# Designing a nanobody against TPPP3

The target is tubulin polymerization-promoting protein family member 3 (TPPP3) from jawed vertebrates, possibly just one domain of it. The site spans several helices and nearby loops, including the start of the chain.

Target sequence: MAENSDITSLEDSFRKFAIYGDTKATGQEMTGKNWSKLCKDCKVNDGKAITGTDVDIVFSKVKAKSARVITYEEFTKALEELSAKRFKGKSKEEAYEAICKLVAGKEPVSAGITV

Starting nanobody: EVQLVESGGGLVQPGRSLTLSCAASGFSVLRRPMGWYRQAPGKQRELVAAIFLRRTSYADSVKGRFTISRDNAKNSIYLQMNSLRPEDTALYYCAAYSYYYPGGYYWGQGTQVTVSS

Modelled complex:
């Protein structure tokens, strides 16, 4: 659907972070390390309303019990759960839309690789 | 398991209204782009309306007459079809975008809408 450009941007961001630093990654699953990097690079983790502790807790909550990665569906659930705290005073739908806007169209910052 | 179940189709006269419903299971309608497609006999399946969060879009042929909506509590989407025309006669499908199957959708079984004098 051409009119669904925002969802395409969110999926692209998920894929880019999911494959970051891993030449064999398919982009279908995201590690906890790359999830944390996504939250920092996209300012989901703002060091105020949402901290690294919040980010780690929600990853553990949404992942499958014995998994070390999250799927795209679990990623969207994690964003929804963080959105209520990140955007207090918004409705559930508005908060989720706002957190998706932070993430859509973003790509990993290549920190520490530039020598 | 992803399932989509459409209902609300029927035979109506031109100018009348119908509401289609799509009950979803196995995923959240809030977090996944969804839409209504239709296929008339001898034609290709075409997009009618799409919804993601608070953003909606419509085919030009239905703008101003059709409204897509979502009820998160019932995990459902709807298509309100007003001022129906014979050209709206088609099998209407609920669709959910599939991240894991590029270019793919999950589909319901379809519900028939027939607009006839």
């Amino acid at each position: 659907m051409a009119e669904n450009s925002d969802i395409t941007s969110l999926e692209d961001s998920f894929r880019k972070f999911a494959i970051y630093g891993d030449t064999k990654a398919t982009g279908q699953e995201m590690t906890g390390k790359n999830w944390s990097k996504l939250c920092k690079d996209c300012k989901v983790n703002d060091g105020k309303a949402i901290t690294g502790t919040d980010v780690d807790i929600v990853f553990s909550k949404v992942k499958a019990k014995s998994a070390r990665v999250i799927t795209y569906e679990e990623f969207t659930k994690a964003l929804e759960e963080l959105s209520a705290k990140r955007f207090k005073g918004k409705s559930k739908e508005e908060a989720y839309e706002a957190i998706c806007k932070l993430v859509a169209g973003k790509e990993p910052v290549s920190a520490g690789i530039t020598v | 398991e992803v399932q989509l179940v459409e209902s609300g189709g029927g035979l109506v006269q031109p100018g009348r209204s119908l509401t289609l419903s799509c009950a979803a299971s196995g995923f959240s309608v809030l977090r996944r782009p969804m839409g209504w497609y239709r296929q008339a006999p001898g034609k290709q399946r075409e997009l009618v309306a799409a919804i993601f969060l608070r953003r909606t879009s419509y085919a030009d042929s239905v703008k101003g007459r059709f409204t897509i909506s979502r009820d998160n509590a019932k995990n459902s989407i709807y298509l309100q079809m007003n001022s129906l025309r014979p050209e709206d006669t088609a099998l209407y499908y609920c669709a959910a975008y599939s991240y894991y199957y590029p270019g793919g959708y999950y589909w319901g079984q379809g519900t028939q809408v027939t607009v006839s004098s």

All structures and binding effects described here are computed predictions, and none is measured.

Residues are numbered sequentially along each chain, not by an antibody scheme. Target residues are identified as such, and all others belong to the nanobody, whose binding loops are CDR1, CDR2 and CDR3. Each trial mutates the parent, the best design so far, and is compared with it.

## Trial 1: F52Y, Y97R, Y100D

Phe52 in CDR2 rests on target Ile7, while Tyr97 and Tyr100 in CDR3 hydrogen-bond to target Glu11 and the target Tyr72 backbone, respectively. What does replacing all three do?

The variant ranks higher and becomes the parent. Tyr52 keeps the packing, Arg97 forms salt bridges with target Glu3 and Glu11, and Asp100 has no lasting partner. Charge pairing may help, but no mutation can be credited alone.

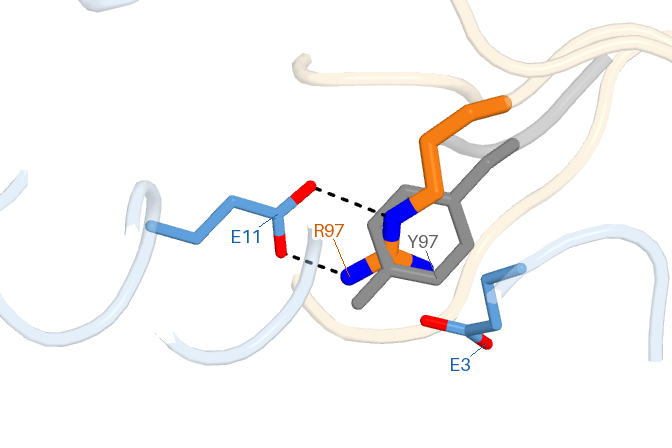
Y97R is shown with target Glu3 and Glu11, the old side chain in gray, the new in orange and target residues in blue. The close-ups each come from a single predicted structure, whose polar contacts are dashed; the text goes by what most predictions agree on, which may be fewer bonds.

## Trial 2: R31Y, P33I

In CDR1, Arg31 pairs with target Glu73 and Glu80, hydrogen-bonds to target Thr76 and lies against target Lys77 and Tyr96. Pro33 touches target Ile7. Can tyrosine and isoleucine take over?

This design ranks far lower, with no reliable binding pose. Losing the arginine's network is a plausible cause, though removing proline could also loosen the loop.

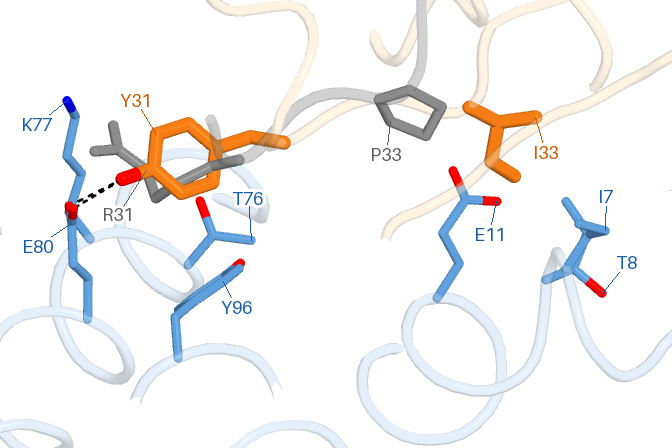
R31Y and P33I appear with target Ile7, Thr76, Lys77, Glu80 and Tyr96.

## Trial 3: F27R, R31S, A50L

Phe27 in CDR1 grazes target Glu73, one of Arg31's partners, and Ala50 in CDR2 meets target Ala2. What if arginine moves from position 31 to 27 while position 50 grows?

Binding is predicted to weaken greatly. The nanobody cannot be placed with confidence, which suggests that arginine elsewhere in the loop is no substitute, although Leu50 might also crowd the interface.

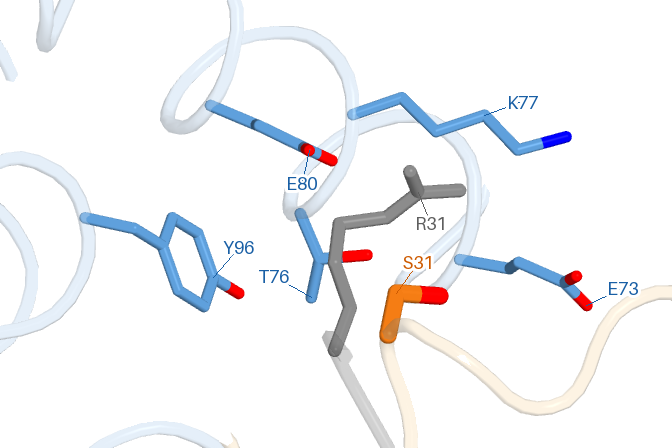
R31S is drawn with target Glu73, Thr76 and Glu80.

## Trial 4: L30D, P33I, P102E

Leu30 in CDR1 leans on target Lys92 and Glu93, Pro33 meets target Ile7, and Pro102 in CDR3 has no stable contact. How do two acids and an isoleucine fare?

The result is far inferior by the score, and its pose is uncertain. Target Glu93 may repel Asp30, and both loops may miss their prolines' rigidity.

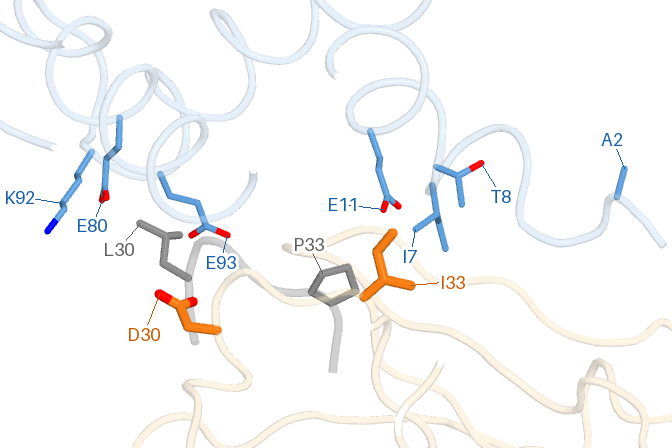
P33I and L30D are shown near target Ile7, Lys92 and Glu93.

## Trial 5: R97W, Y105R

Arg97 pairs with target Glu3 and Glu11, while Tyr105 covers target Met1 and hydrogen-bonds to target Glu3. Can CDR3 carry its charge at 105 and an aromatic ring at 97?

The variant ranks far lower, and no dependable complex emerges. Tryptophan cannot form salt bridges, and arginine may suit the target methionine less than a ring does.

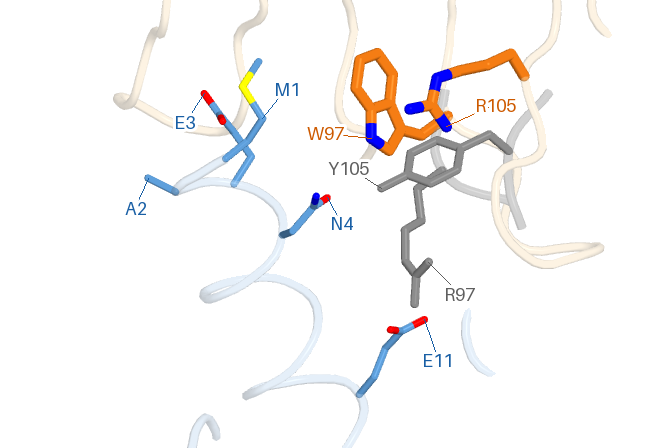
R97W and Y105R appear beside target Met1, Glu3 and Glu11.

## Trial 6: R55Y

In this parent, Arg55 in CDR2 only brushes target Asn4 and Asp6. Does tyrosine make a difference?

The ranking is essentially unchanged, and Arg55 stays. Tyr55 lies against both residues and hydrogen-bonds to target Asp6, perhaps just compensating for the lost charge attraction.

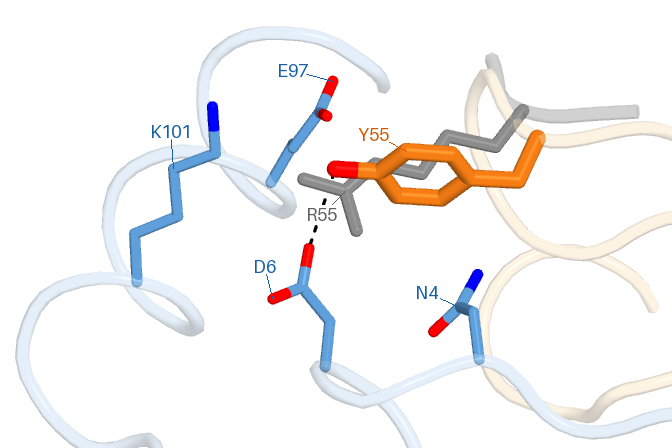
R55Y is drawn with target Asn4 and Asp6.

## Trial 7: D100S, P102T

Neither Asp100 nor Pro102 in CDR3 holds a steady contact with the target. What happens with small, neutral, polar residues there?

Binding is predicted to strengthen, and both mutations are carried forward. Neither new residue settles on the target, but Tyr99 regains a hydrogen bond to the target Gly27 backbone, lost in trial 1, while Tyr37 and Ala50 give up contacts. Removing negative charge near an acidic site may help, as may reshaping the loop.

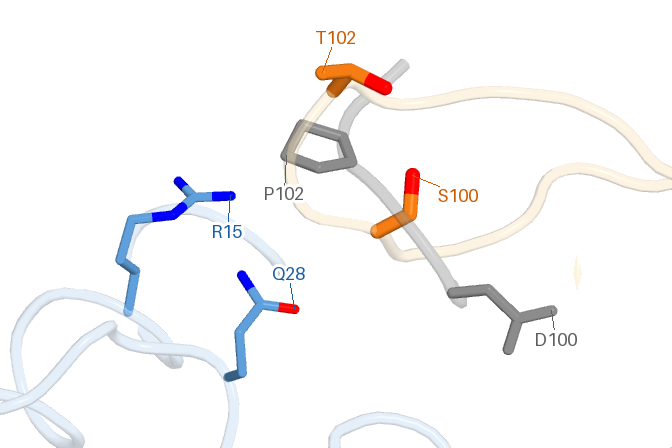
D100S and P102T are shown with target Arg15 and Gln28.

## Trial 8: F27Y, Y52D, L53F

Phe27 skims target Glu73, Tyr52 covers target Ile7, and Leu53 in CDR2 sits against target Tyr96 and Glu97. How does the site respond to changing all three?

By the score, the design is far inferior, and it lacks a trustworthy pose. Placing charged aspartate beside a hydrophobic isoleucine is a likely cost, though the larger Phe53 could contribute.

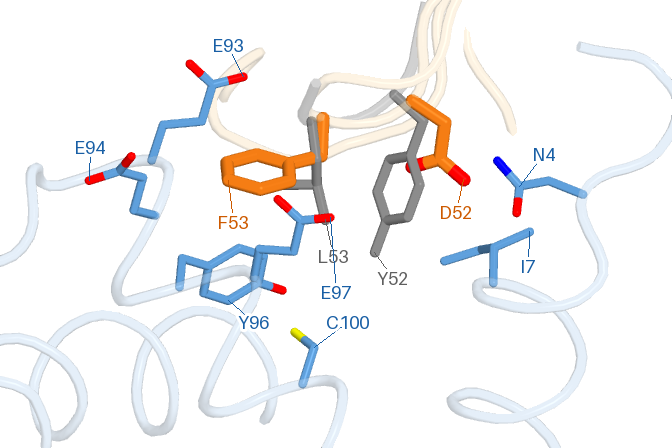
Y52D and L53F are overlaid on the parent's pose, with target Ile7, Tyr96 and Glu97.

## Trial 9: L30G, Y52F, L53I

Leu30 contacts target Glu93 and Tyr96, Tyr52 meets target Ile7, and Leu53 touches target Tyr96 and Glu97. What comes of trimming the first two and reshaping the third?

This combination ranks lower. Phe52 and Ile53 keep their partners, and Ile53 adds target Glu93, but Gly30 hardly reaches target Tyr96. The missing leucine or the missing hydroxyl could be responsible.

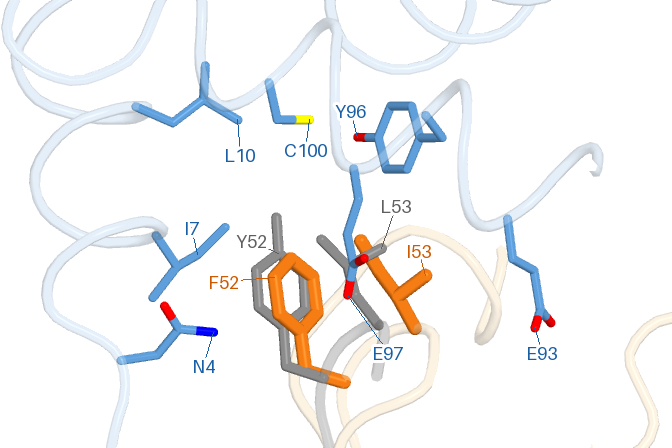
L53I and Y52F appear with target Ile7, Glu93, Tyr96 and Glu97.

## Trial 10: S100D

Ser100 has no persistent target partner. Does returning to aspartate matter?

The mutation is predicted to weaken binding, so serine stays. Asp100 also finds no partner, and Arg54 loses its packing against target Glu93. Local contacts offer no explanation, but longer-range repulsion from the acidic site would fit.

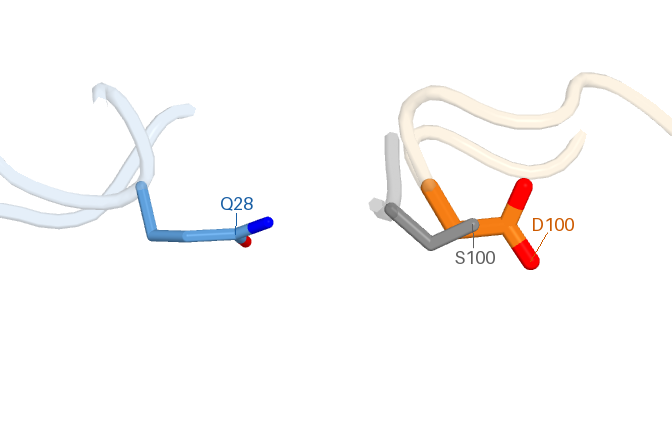
S100D is shown near target Gln28.

## Trial 11: R31E

Arg31 still bridges target Glu73 and Glu80 and contacts target Thr76, Lys77 and Tyr96. What does reversing its charge do?

The variant ranks far lower and has no well-defined pose. Glutamate presumably faces repulsion from the same acids that attract arginine.

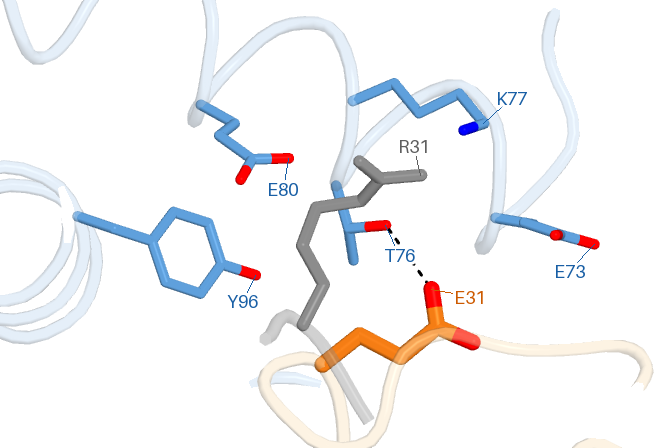
R31E is drawn among target Glu73, Thr76, Lys77 and Glu80.

## Trial 12: R31Y

Besides its salt bridges, Arg31 supplies packing and a hydrogen bond to target Thr76. Can tyrosine, capable of both, replace it with Pro33 intact?

Predicted binding weakens sharply, with no convincing placement on the target. This mutation alone thus suffices for a large loss, suggesting that position 31 needs arginine's charge and reach.

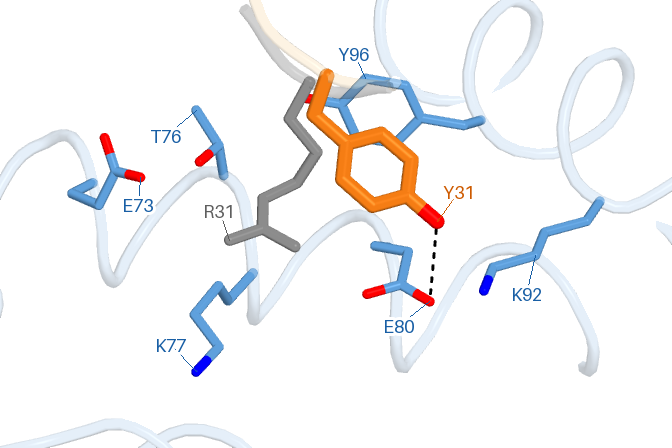
R31Y appears with target Glu73, Thr76, Glu80 and Tyr96.

## Trial 13: M34T

Met34 in CDR1 makes only glancing contact with target Met1. What does a smaller, branched threonine do?

The design is superior by the score and becomes the parent. Thr34 touches just as lightly, so contacts do not explain the gain. This position usually faces into the nanobody fold, so it may adjust how CDR1 sits.

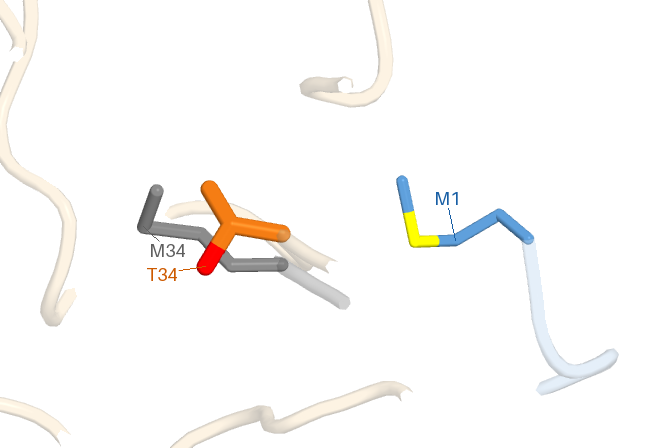
M34T is shown beside target Met1.

## Trial 14: T34M, Y52F, Y105D

Thr34 grazes target Met1, Tyr105 rests on that same residue, and Tyr52 covers target Ile7. What if positions 34 and 52 revert while 105 becomes acidic?

The variant ranks far lower. All three new residues touch their partners only faintly, although Arg97 now lies against target Met1. Reduced aromatic packing and the loss of Thr34 may both contribute.

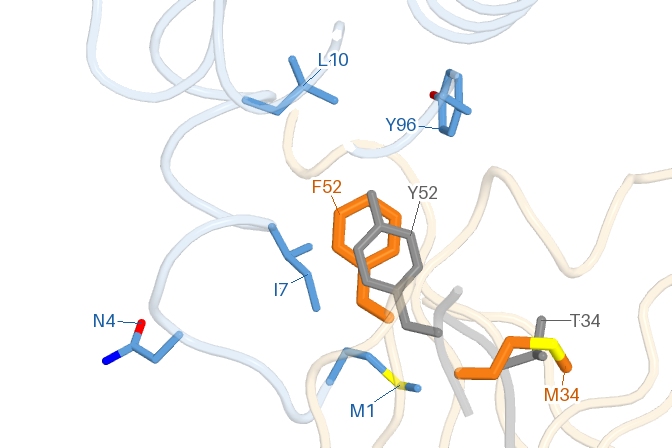
Y52F and T34M are drawn with target Met1 and Ile7.

## Trial 15: S57Y, S100T, Y101W

Ser57 in CDR2 and Tyr101 in CDR3 lack regular partners, and Ser100 just reaches target Arg15. How do larger side chains fare?

Together they are predicted to weaken binding greatly. Tyr57 meets target Ala2, Thr100 hydrogen-bonds to target Glu11, and Trp101 covers target Glu11, Arg15 and Tyr72. However, Tyr99 loses its packing against target Glu11 and Phe14, as does framework Tyr37 against target Met1. The new contacts seem to displace more useful ones.

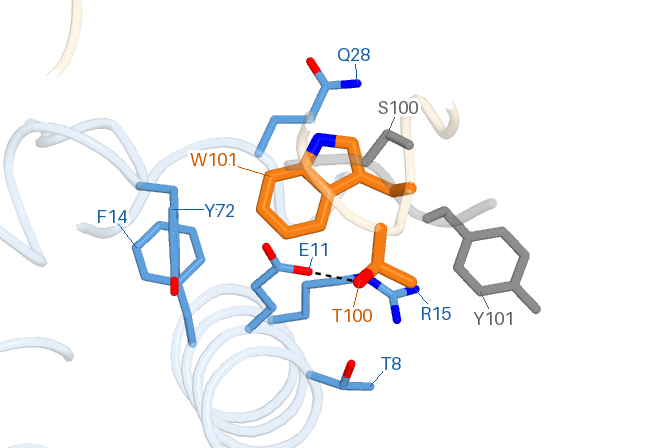
Y101W and S100T appear with target Glu11, Phe14, Arg15 and Tyr72.

## Trial 16: R55G, R97G

Arg55 now pairs with target Asp6, while Arg97 pairs with target Glu11 and leans on target Ile7. What follows from removing both side chains?

The design is far inferior by the score, with its pose unresolved. Since position 55 tolerates tyrosine, losing Arg97 is the likelier cause, though glycine could loosen either loop.

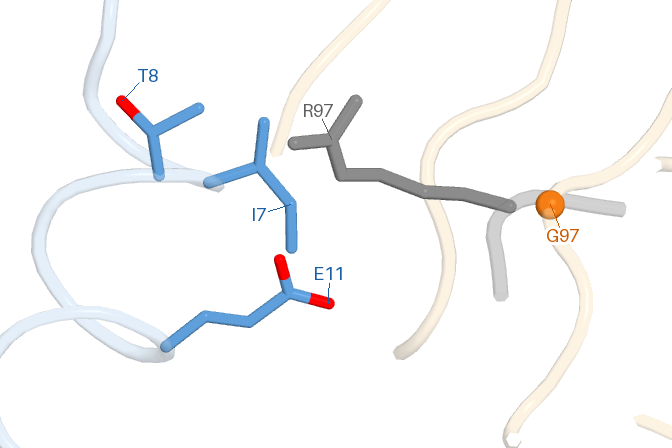
R97G is shown with target Ile7, Thr8 and Glu11.

## Trial 17: Y52F

Tyr52 lies against target Ile7. Does its hydroxyl matter?

Without it the design ranks lower, so tyrosine stays. Phe52 keeps the packing, and Ser100 and Tyr101 gain contacts with target Glu11, but Ser28 loses its backbone hydrogen bond to target Glu73 and Tyr99 leaves target Arg15. The hydroxyl may help indirectly by influencing how the nanobody sits.

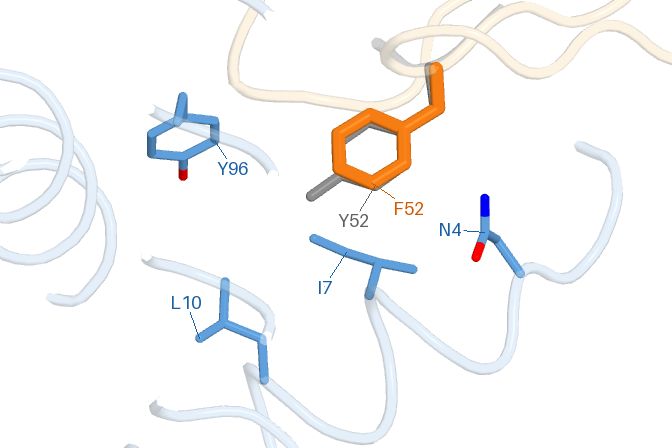
Y52F is drawn with target Asn4, Ile7, Leu10 and Tyr96.

## The resulting design: M34T, F52Y, Y97R, Y100S, P102T

The best design comes from trial 13. It ranks far higher than the start and has a confidently predicted interface.

Final sequence: EVQLVESGGGLVQPGRSLTLSCAASGFSVLRRPTGWYRQAPGKQRELVAAIYLRRTSYADSVKGRFTISRDNAKNSIYLQMNSLRPEDTALYYCAARSYSYTGGYYWGQGTQVTVSS

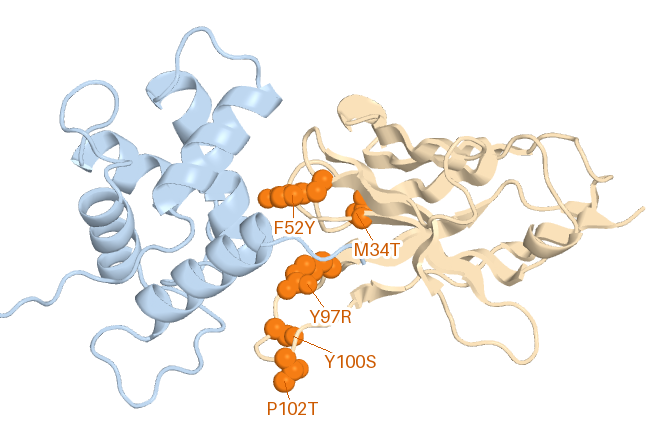
The whole complex shows the target in pale blue, the nanobody in pale orange and the mutated side chains as orange spheres.

## What this target wants from a binder

The predictions favor arginines facing the target's acids. The clearest case is Arg31, which pairs with target Glu73 and Glu80. Arg97 at target Glu11 also looks valuable, though it is never changed alone. Arg32, Arg54 and framework Arg70 add salt bridges whose worth is untested, while position 55 accepts arginine or tyrosine.

The favored packing puts Pro33 and Tyr52 on target Ile7, Leu30 and Leu53 along the target helix bearing Glu93 and Tyr96, Tyr99 by target Phe14, and Tyr37 and Tyr105 on target Met1. Single mutations support tyrosine over phenylalanine at 52, threonine over methionine at 34, and serine over aspartate at 100.

The predictions argue against replacing Arg31 or adding acids near this site. Less directly, they discourage stripping away packing side chains and adding bulk that competes with Tyr99.